# Tuning a minibinder against phospholipase A2 inhibitor A1

The starting design is a helical minibinder of 71 residues. It lies against the C-type lectin domain of phospholipase A2 inhibitor A1 from Bothrops neuwiedi, mainly using its fourth helix. Every structure and every effect on binding described here comes from computer prediction, not from measurement.

Target sequence: LKGSFLIVHKARSFGSGSERMYVTNKEIKNFEALRQICEQADGHIPSPQLENQNKAFANVLERHGKEAYLVVGDSANFTNWAAGEPNKAAGACVKADTHGSWHSASCDDNLLVVCE

Starting design: NLRNYFKQQFRKIENRDDFIKFLKIFSKAVKDKNIKEKADKILKQAKYASEDQMEWLMFGAWKLIKKLKKQ

The predicted pose of the binder on its target:
């Protein structure tokens, strides 16, 4: 069980070919609280820049059945907007659904805490 | 270099005992006192952490590896 435990957690946290680790503490928080939690853990809010990074992030969301915030990176060669997104009327923040598709979202929504 | 060595060793961790061994070796090898102190704190917690807590501890250790200077 121990071997299966850590192997499974590594698969959940790294993604195929990725050196980015995505983790959750299972808390449900708004954007500002998320930012502080990730900063205190020496990480940051997820900012997937490659397809495999977005898949690794989405795998965490799927395992917990919950959406999470992300920030769109500066060199946005990769994006994964859902149809009709971004929609600024929905909010100034960005979230991913459990399939890894991105949506505009209110920064006040309480979403799964995930850090990178 | 030291950073790449520990990145490779991190990927070989399969269980709690491996993680504890990793942290002991890491803590001894690191000269930066702040990183060393943080690694020692993670080591104390790793001995008794639940499965969920372990994921956070491994995240913390990974970030400490990333803070090592290229050498």
């Amino acid at each position: 069980l121990k071997g299966s435990f850590l192997i499974v957690h590594k698969a959940r946290s790294f993604g195929s070919g990725s050196e980015r680790m995505y983790v959750t503490n299972k808390e449900i928080k708004n954007f500002e609280a998320l930012r502080q939690i990730c900063e205190q853990a020496d990480g940051h809010i997820p900012s997937p820049q490659l397809e495999n990074q977005n898949k690794a992030f989405a795998n965490v969301l799927e395992r917990h059945g919950k959406e999470a915030y992300l920030v769109v990176g500066d060199s946005a060669n990769f994006t994964n907007w859902a149809a009709g997104e971004p929609n600024k009327a929905a909010g100034a923040c960005v979230k991913a659904d459990t399939h890894g598709s991105w949506h505009s979202a209110s920064c006040d929504d309480n979403l799964l805490v995930v850090c990178e | 270099n030291l950073r790449n060595y520990f990145k490779q060793q991190f990927r070989k961790i399969e269980n709690r005992d491996d993680f504890i061994k990793f942290l002991k070796i890491f803590s001894k090898a690191v000269k930066d006192k702040n990183i060393k102190e943080k690694a020692d704190k993670i080591l104390k917690q790793a001995k008794y952490a639940s499965e969920d807590q372990m994921e956070w501890l491994m995240f913390g250790a990974w970030k400490l590896i990333k803070k090592l200077k290229k050498q």

On helix 4, the binder's Trp56 and Phe59 cover a largely nonpolar target patch that includes Met21, Val23, Ile37, Ala41 and Cys115. Binder Trp62 rests against the target's Phe14, Glu19 and Met21, and helix 1 also reaches Phe14. Salt bridges surround this center, joining binder Lys7 to target Glu19, binder Asp52 to target Lys26, and binder Lys38 and Lys67 to target Asp42.

Each variant makes one substitution in the running best, which at first is the starting design, and is compared with it.

## 1. E14R

The binder's Glu14 sits in the loop after helix 1 and only grazes target Leu6. With arginine there, predicted affinity rises, and this variant becomes the running best.

Arg14 makes just a slight contact with target Phe5. Elsewhere, binder Met58 settles against Phe5, while binder Arg11 loses a hydrogen bond to the backbone of target Ser18. The benefit may be indirect, perhaps from removing a negative charge, since the arginine itself touches so little.

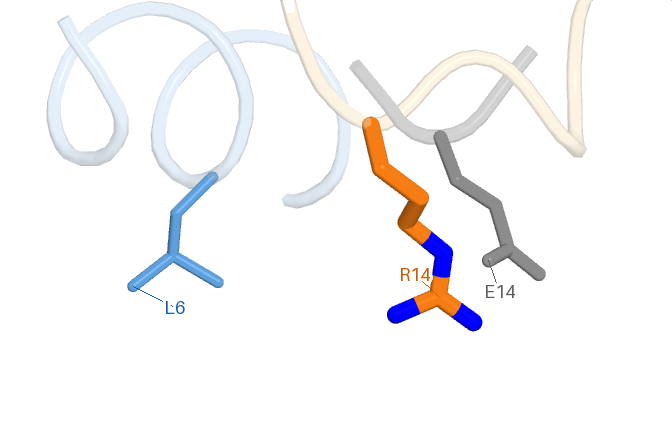
E14R near target Leu6, with the old side chain in gray, the new one in orange and target residues in blue. Each close-up shows one of several predicted models, with close polar atoms joined by dashes; the text counts only contacts that most of the models share.

## 2. K63R

On binder helix 4, Lys63 lies against target Asp42 and hydrogen-bonds to the backbone of target Glu116. Replacing it with arginine is predicted to diminish binding, so lysine stays.

Arg63 contacts the target's Asp42 and Gly43 and hydrogen-bonds to the Asp42 backbone. The Glu116 bond disappears, as does the contact between binder Met58 and target Phe5. The charge is unchanged, which suggests that the bulkier guanidinium group fits this spot less well.

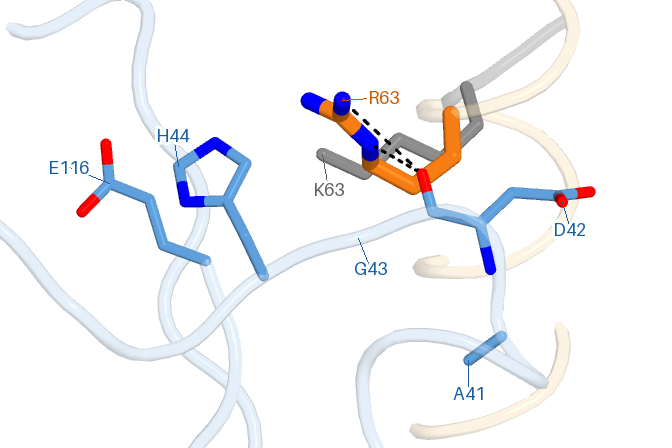
K63R with target Ala41, Asp42, Gly43, His44 and Glu116.

## 3. F19V

Phe19, on binder helix 2, brushes target Phe5. The valine variant scores about the same and is not carried forward.

Val19 makes no consistent contact with the target. A few other interactions also lapse, including a hydrogen bond from binder Trp56 to the backbone of target Thr24. The aromatic ring seems too peripheral to contribute much.

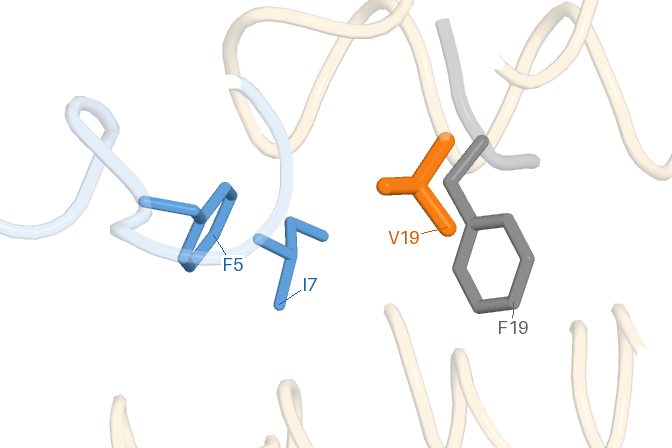
F19V with target Phe5 and Ile7.

## 4. K67L

Toward the end of helix 4, binder Lys67 forms a salt bridge with target Asp42. Predicted affinity falls when it becomes leucine, and the substitution is dropped.

Leu67 finds no lasting partner on the target. The likely cost is the lost charge pair, because a nonpolar side chain has little to offer a carboxylate.

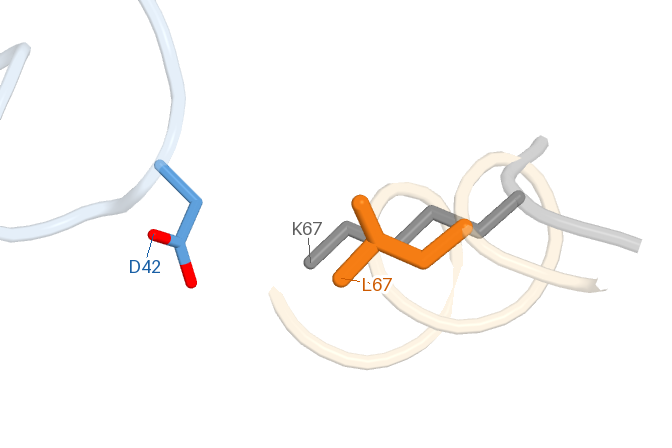
K67L beside target Asp42.

## 5. R14L

Back in the binder loop, Arg14 has only its light contact with target Phe5. Leucine leaves predicted binding essentially unchanged, so the running best keeps arginine.

Leu14 skims Phe5 in much the same way, and a hydrogen bond between binder Glu51 and target Ser4 is lost. Since a neutral residue does about as well as a positive one, the earlier gain probably owes more to removing glutamate than to adding arginine.

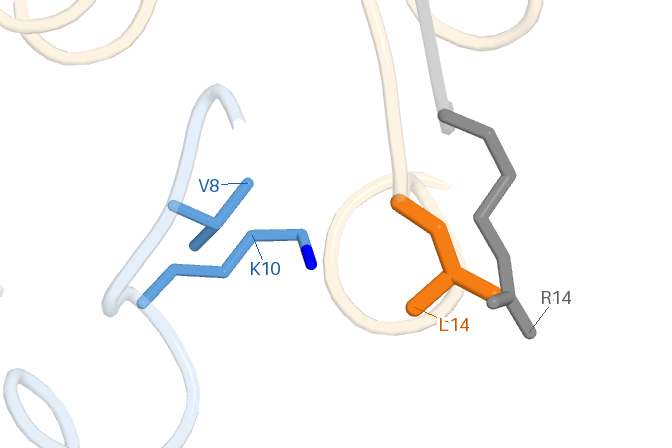
R14L with target Val8 and Lys10.

## 6. K63E

This substitution reverses the charge of binder Lys63, which contacts target Asp42 and the Glu116 backbone. The variant is predicted to bind far more weakly and is discarded.

Glu63 retains only faint contact with the target's Ala41 and Asp42. Repulsion is the probable cause, as the new carboxylate sits near two acidic target residues. Glutamate also cannot donate a hydrogen bond to a backbone carbonyl as lysine can.

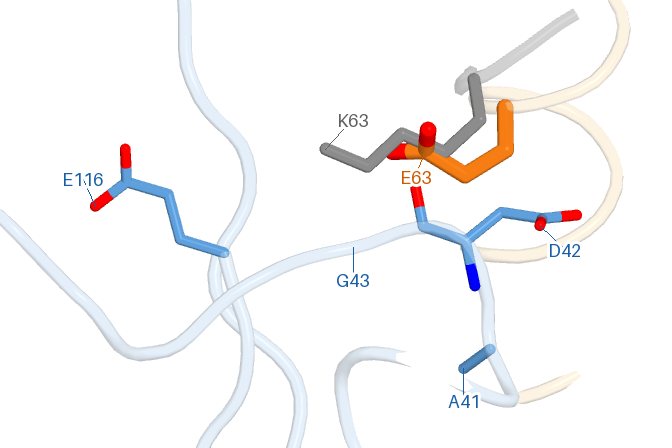
K63E with target Ala41, Asp42, Gly43 and Glu116.

## 7. K63N

Here binder Lys63, with the same contacts to target Asp42 and Glu116, gives way to a short, neutral amide. Asparagine is predicted to boost binding, and the variant takes over as the running best.

Asn63 stays against Asp42 and hydrogen-bonds to the backbone of target Ala41 instead of Glu116. The binder also repositions, so that its Phe10 and Arg11 form backbone hydrogen bonds with target Lys10. In exchange, binder Glu51 leaves target Ser4, and binder Trp56 loses its bond to target Thr24.

Position 63 apparently needs no positive charge. A compact, uncharged hydrogen-bond donor would avoid both arginine's bulk and glutamate's repulsion, although some of the gain may come from the new placement.

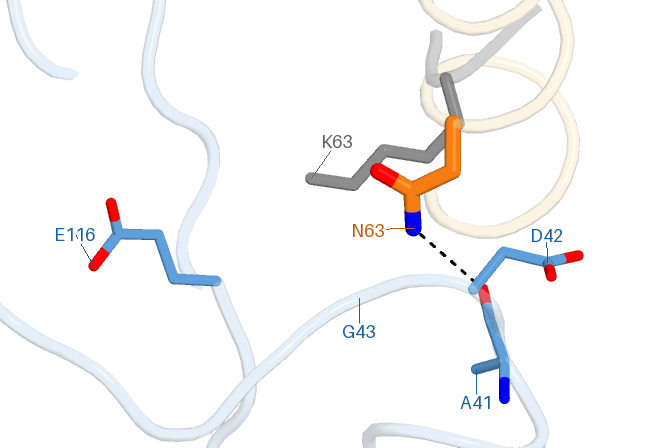
K63N with target Ala41, Asp42, Gly43 and Glu116.

## 8. M58W

In the running best, Met58 on binder helix 4 nestles against the target's Leu6 and Lys10. Tryptophan here is inferior by the score, so methionine remains.

Trp58 contacts the target's His9 and Met21 instead. Binder Phe10 loses its packing and hydrogen bond with target Lys10, and binder Arg14 parts from target Ile7. The large, rigid ring probably cannot occupy the space that suits a flexible methionine, and it disturbs its neighbors.

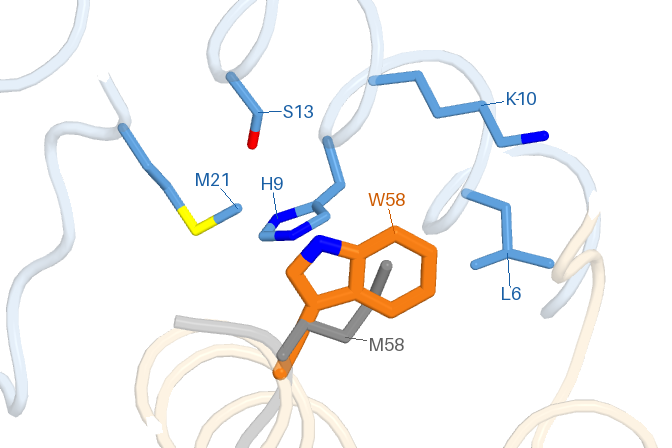
M58W with target Leu6, His9, Lys10, Ser13 and Met21.

## 9. I13L

The binder's loop residue Ile13 sits at the fringe of target Ile7 and Lys10. Changing it to leucine makes no appreciable difference to predicted affinity, and the running best stands.

Leu13 gains a backbone hydrogen bond with target Lys10, while binder Phe10 loses one. This looks like an even trade between two side chains of similar size and character.

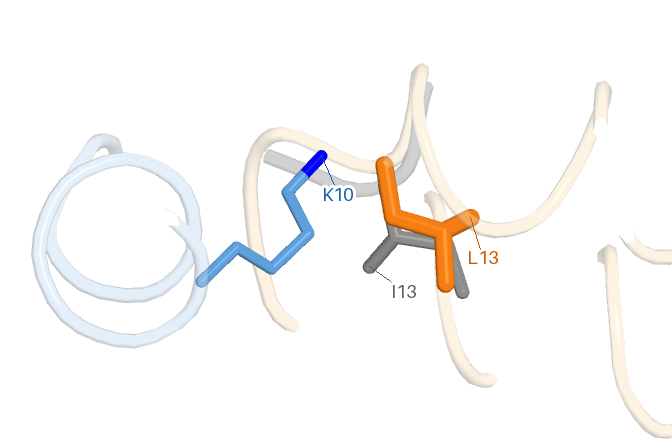
I13L beside target Lys10.

## 10. N15T

Asn15, in the same binder loop, rests against target Gly3. By the score, threonine is level with it and is not adopted.

Thr15 keeps the Gly3 contact. Glycine has no side chain to pair with, so either small polar residue presumably serves.

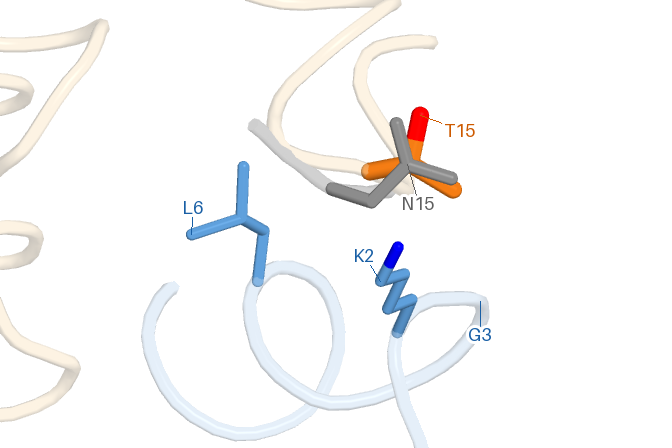
N15T with target Lys2, Gly3 and Leu6.

## 11. R11P

Arg11, on binder helix 1, leans on target Phe14 and makes a backbone hydrogen bond with target Lys10. With proline in its place, the design is predicted to bind more weakly, and arginine is retained.

Pro11 still touches Phe14, but the hydrogen bond is gone and the binder sits differently. Binder Phe10 loses hold of the target's Lys10 and Phe14. New contacts from binder Ile13 to target Phe5 and His9, and from binder Glu55 to target Val8, do not compensate. Proline restricts the backbone and lacks an amide hydrogen, so it plausibly distorts this part of the helix.

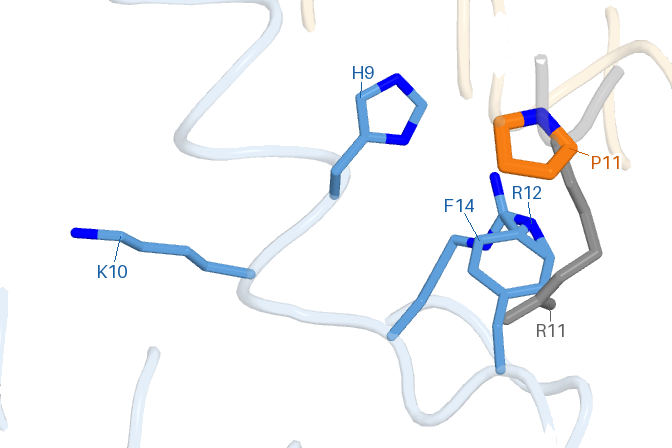
R11P with target His9, Lys10, Arg12 and Phe14.

## 12. M58K

Binder Met58, which lies against target Leu6 and Lys10, now becomes lysine. Predicted affinity falls, leaving the running best as it was.

Lys58 makes only a glancing contact with target Met21, and the binder moves. Its Arg11 gains a salt bridge with target Glu19, but its Phe10 and Arg11 both lose their hydrogen bonds with target Lys10. A positive charge is probably unwelcome between a leucine and another lysine. Together with the tryptophan result, this suggests a preference for a medium-sized nonpolar residue.

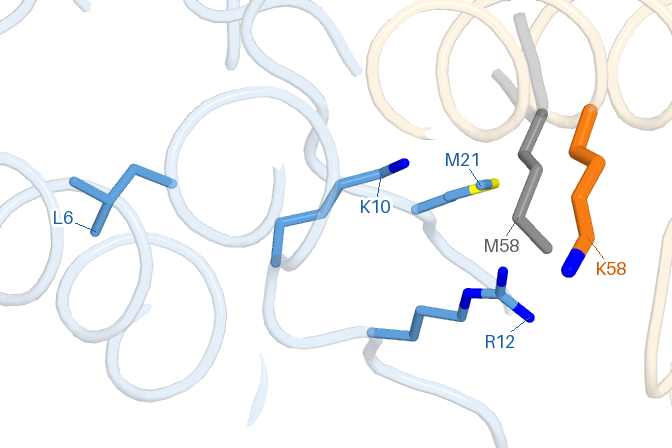
M58K with target Leu6, Lys10, Arg12 and Met21.

## 13. K7H

Lys7 reaches from binder helix 1 to form a salt bridge with target Glu19. Histidine is predicted to diminish binding and is not kept.

His7 has no persistent target contact. Binder Phe10 also stops packing against target Lys10, and binder Glu55 loses a hydrogen bond to target Ser13. Being shorter and mostly uncharged at neutral pH, histidine likely cannot sustain the pairing with Glu19.

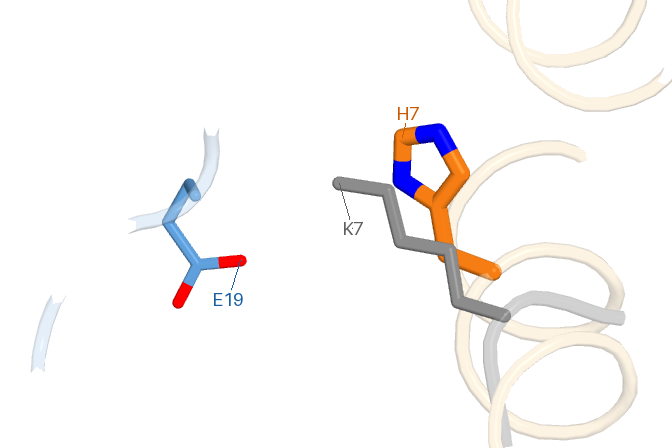
K7H beside target Glu19.

## 14. G60M

Gly60, on binder helix 4, comes just within reach of target Ala41. The methionine variant is predicted to bind more tightly and becomes the running best.

Met60 makes a firm nonpolar contact with Ala41, extending the surface covered by binder Trp56 and Phe59. It probably fills space that glycine leaves empty. Methionine also favors helices more than glycine does, which may steady the main binding helix.

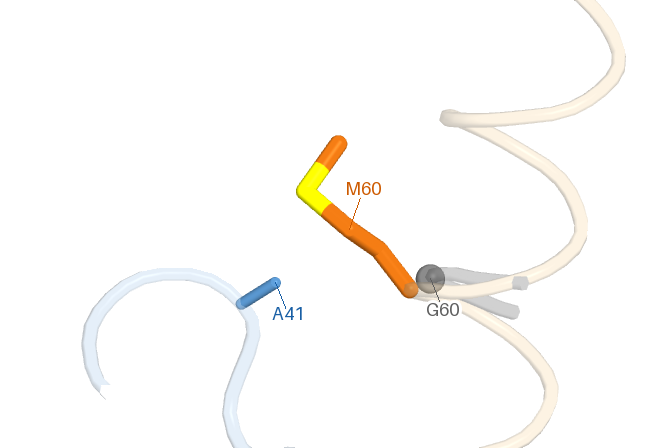
G60M beside target Ala41.

## 15. L64I

One helical turn further along, binder Leu64 lightly touches target Asp42. Predicted affinity holds steady with isoleucine, so leucine stays.

Ile64 makes the same marginal contact. Neither side chain can pair with a carboxylate, and moving a branch point seems to matter little here.

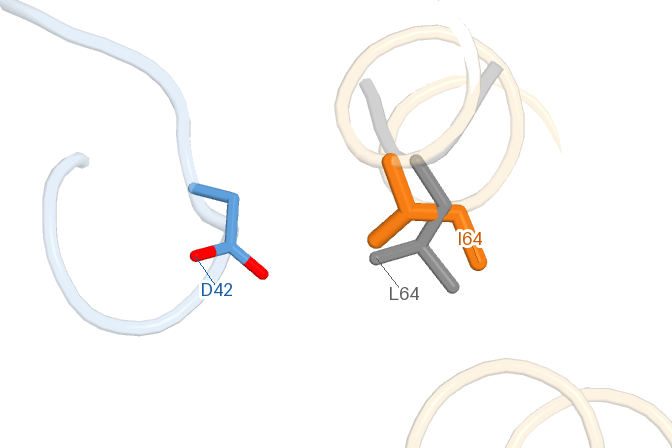
L64I beside target Asp42.

## 16. E51D

Near the start of binder helix 4, Glu51 has a fleeting contact with target Leu1. Shortening it to aspartate gives a comparable score, and the substitution is not carried forward.

Asp51 lies against target Phe5. The charge is conserved, and an acidic side chain probably gains little from meeting a nonpolar ring.

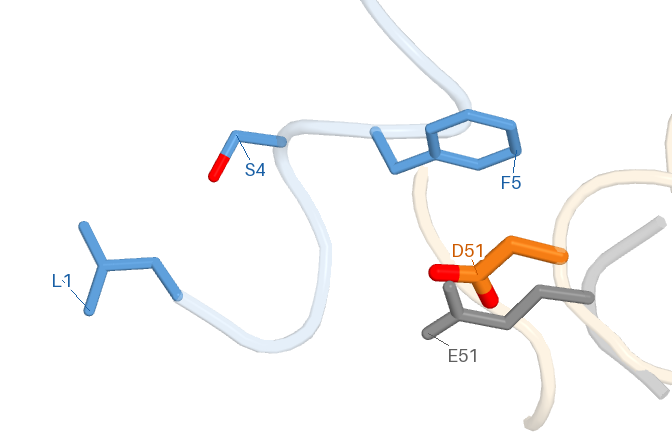
E51D with target Leu1, Ser4 and Phe5.

## The final design

The overall best is variant 14, which carries E14R, K63N and G60M. It is far superior to the starting design by the score, and its interface is predicted with confidence.

Final design: NLRNYFKQQFRKIRNRDDFIKFLKIFSKAVKDKNIKEKADKILKQAKYASEDQMEWLMFMAWNLIKKLKKQ

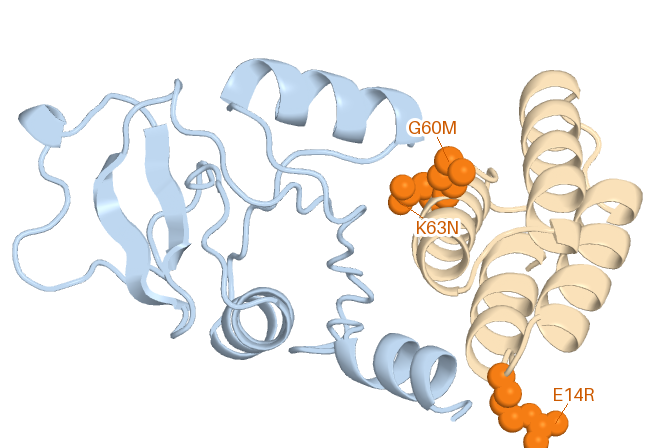
The whole final complex, with the target in pale blue, the binder in pale orange and the side chains that differ from the start as orange spheres.

## What this target wants from a binder

The predictions favor a helix that lays large nonpolar side chains over the target's Met21, Val23, Ile37, Ala41 and Cys115. Binder Trp56, Phe59 and Trp62 fill that role, although they were never substituted and their importance is inferred from contacts. Methionine at binder position 60 extends the packing against Ala41. At position 58, methionine is preferred to bulky tryptophan or charged lysine.

Around that center, the predictions favor lysines at binder positions 7 and 67 to pair with target Glu19 and Asp42. The untested salt bridges from binder Lys38 to target Asp42 and from binder Asp52 to target Lys26 also appear in the final design. Binder position 63 does best with asparagine, a small neutral residue that hydrogen-bonds to the target's Ala41 backbone.

The predictions argue most strongly against glutamate at binder position 63, and also against arginine there, proline at 11 and glutamate at 14. The substitutions tried at binder positions 13, 15, 19, 51 and 64 hardly change predicted binding, so those sites appear more forgiving.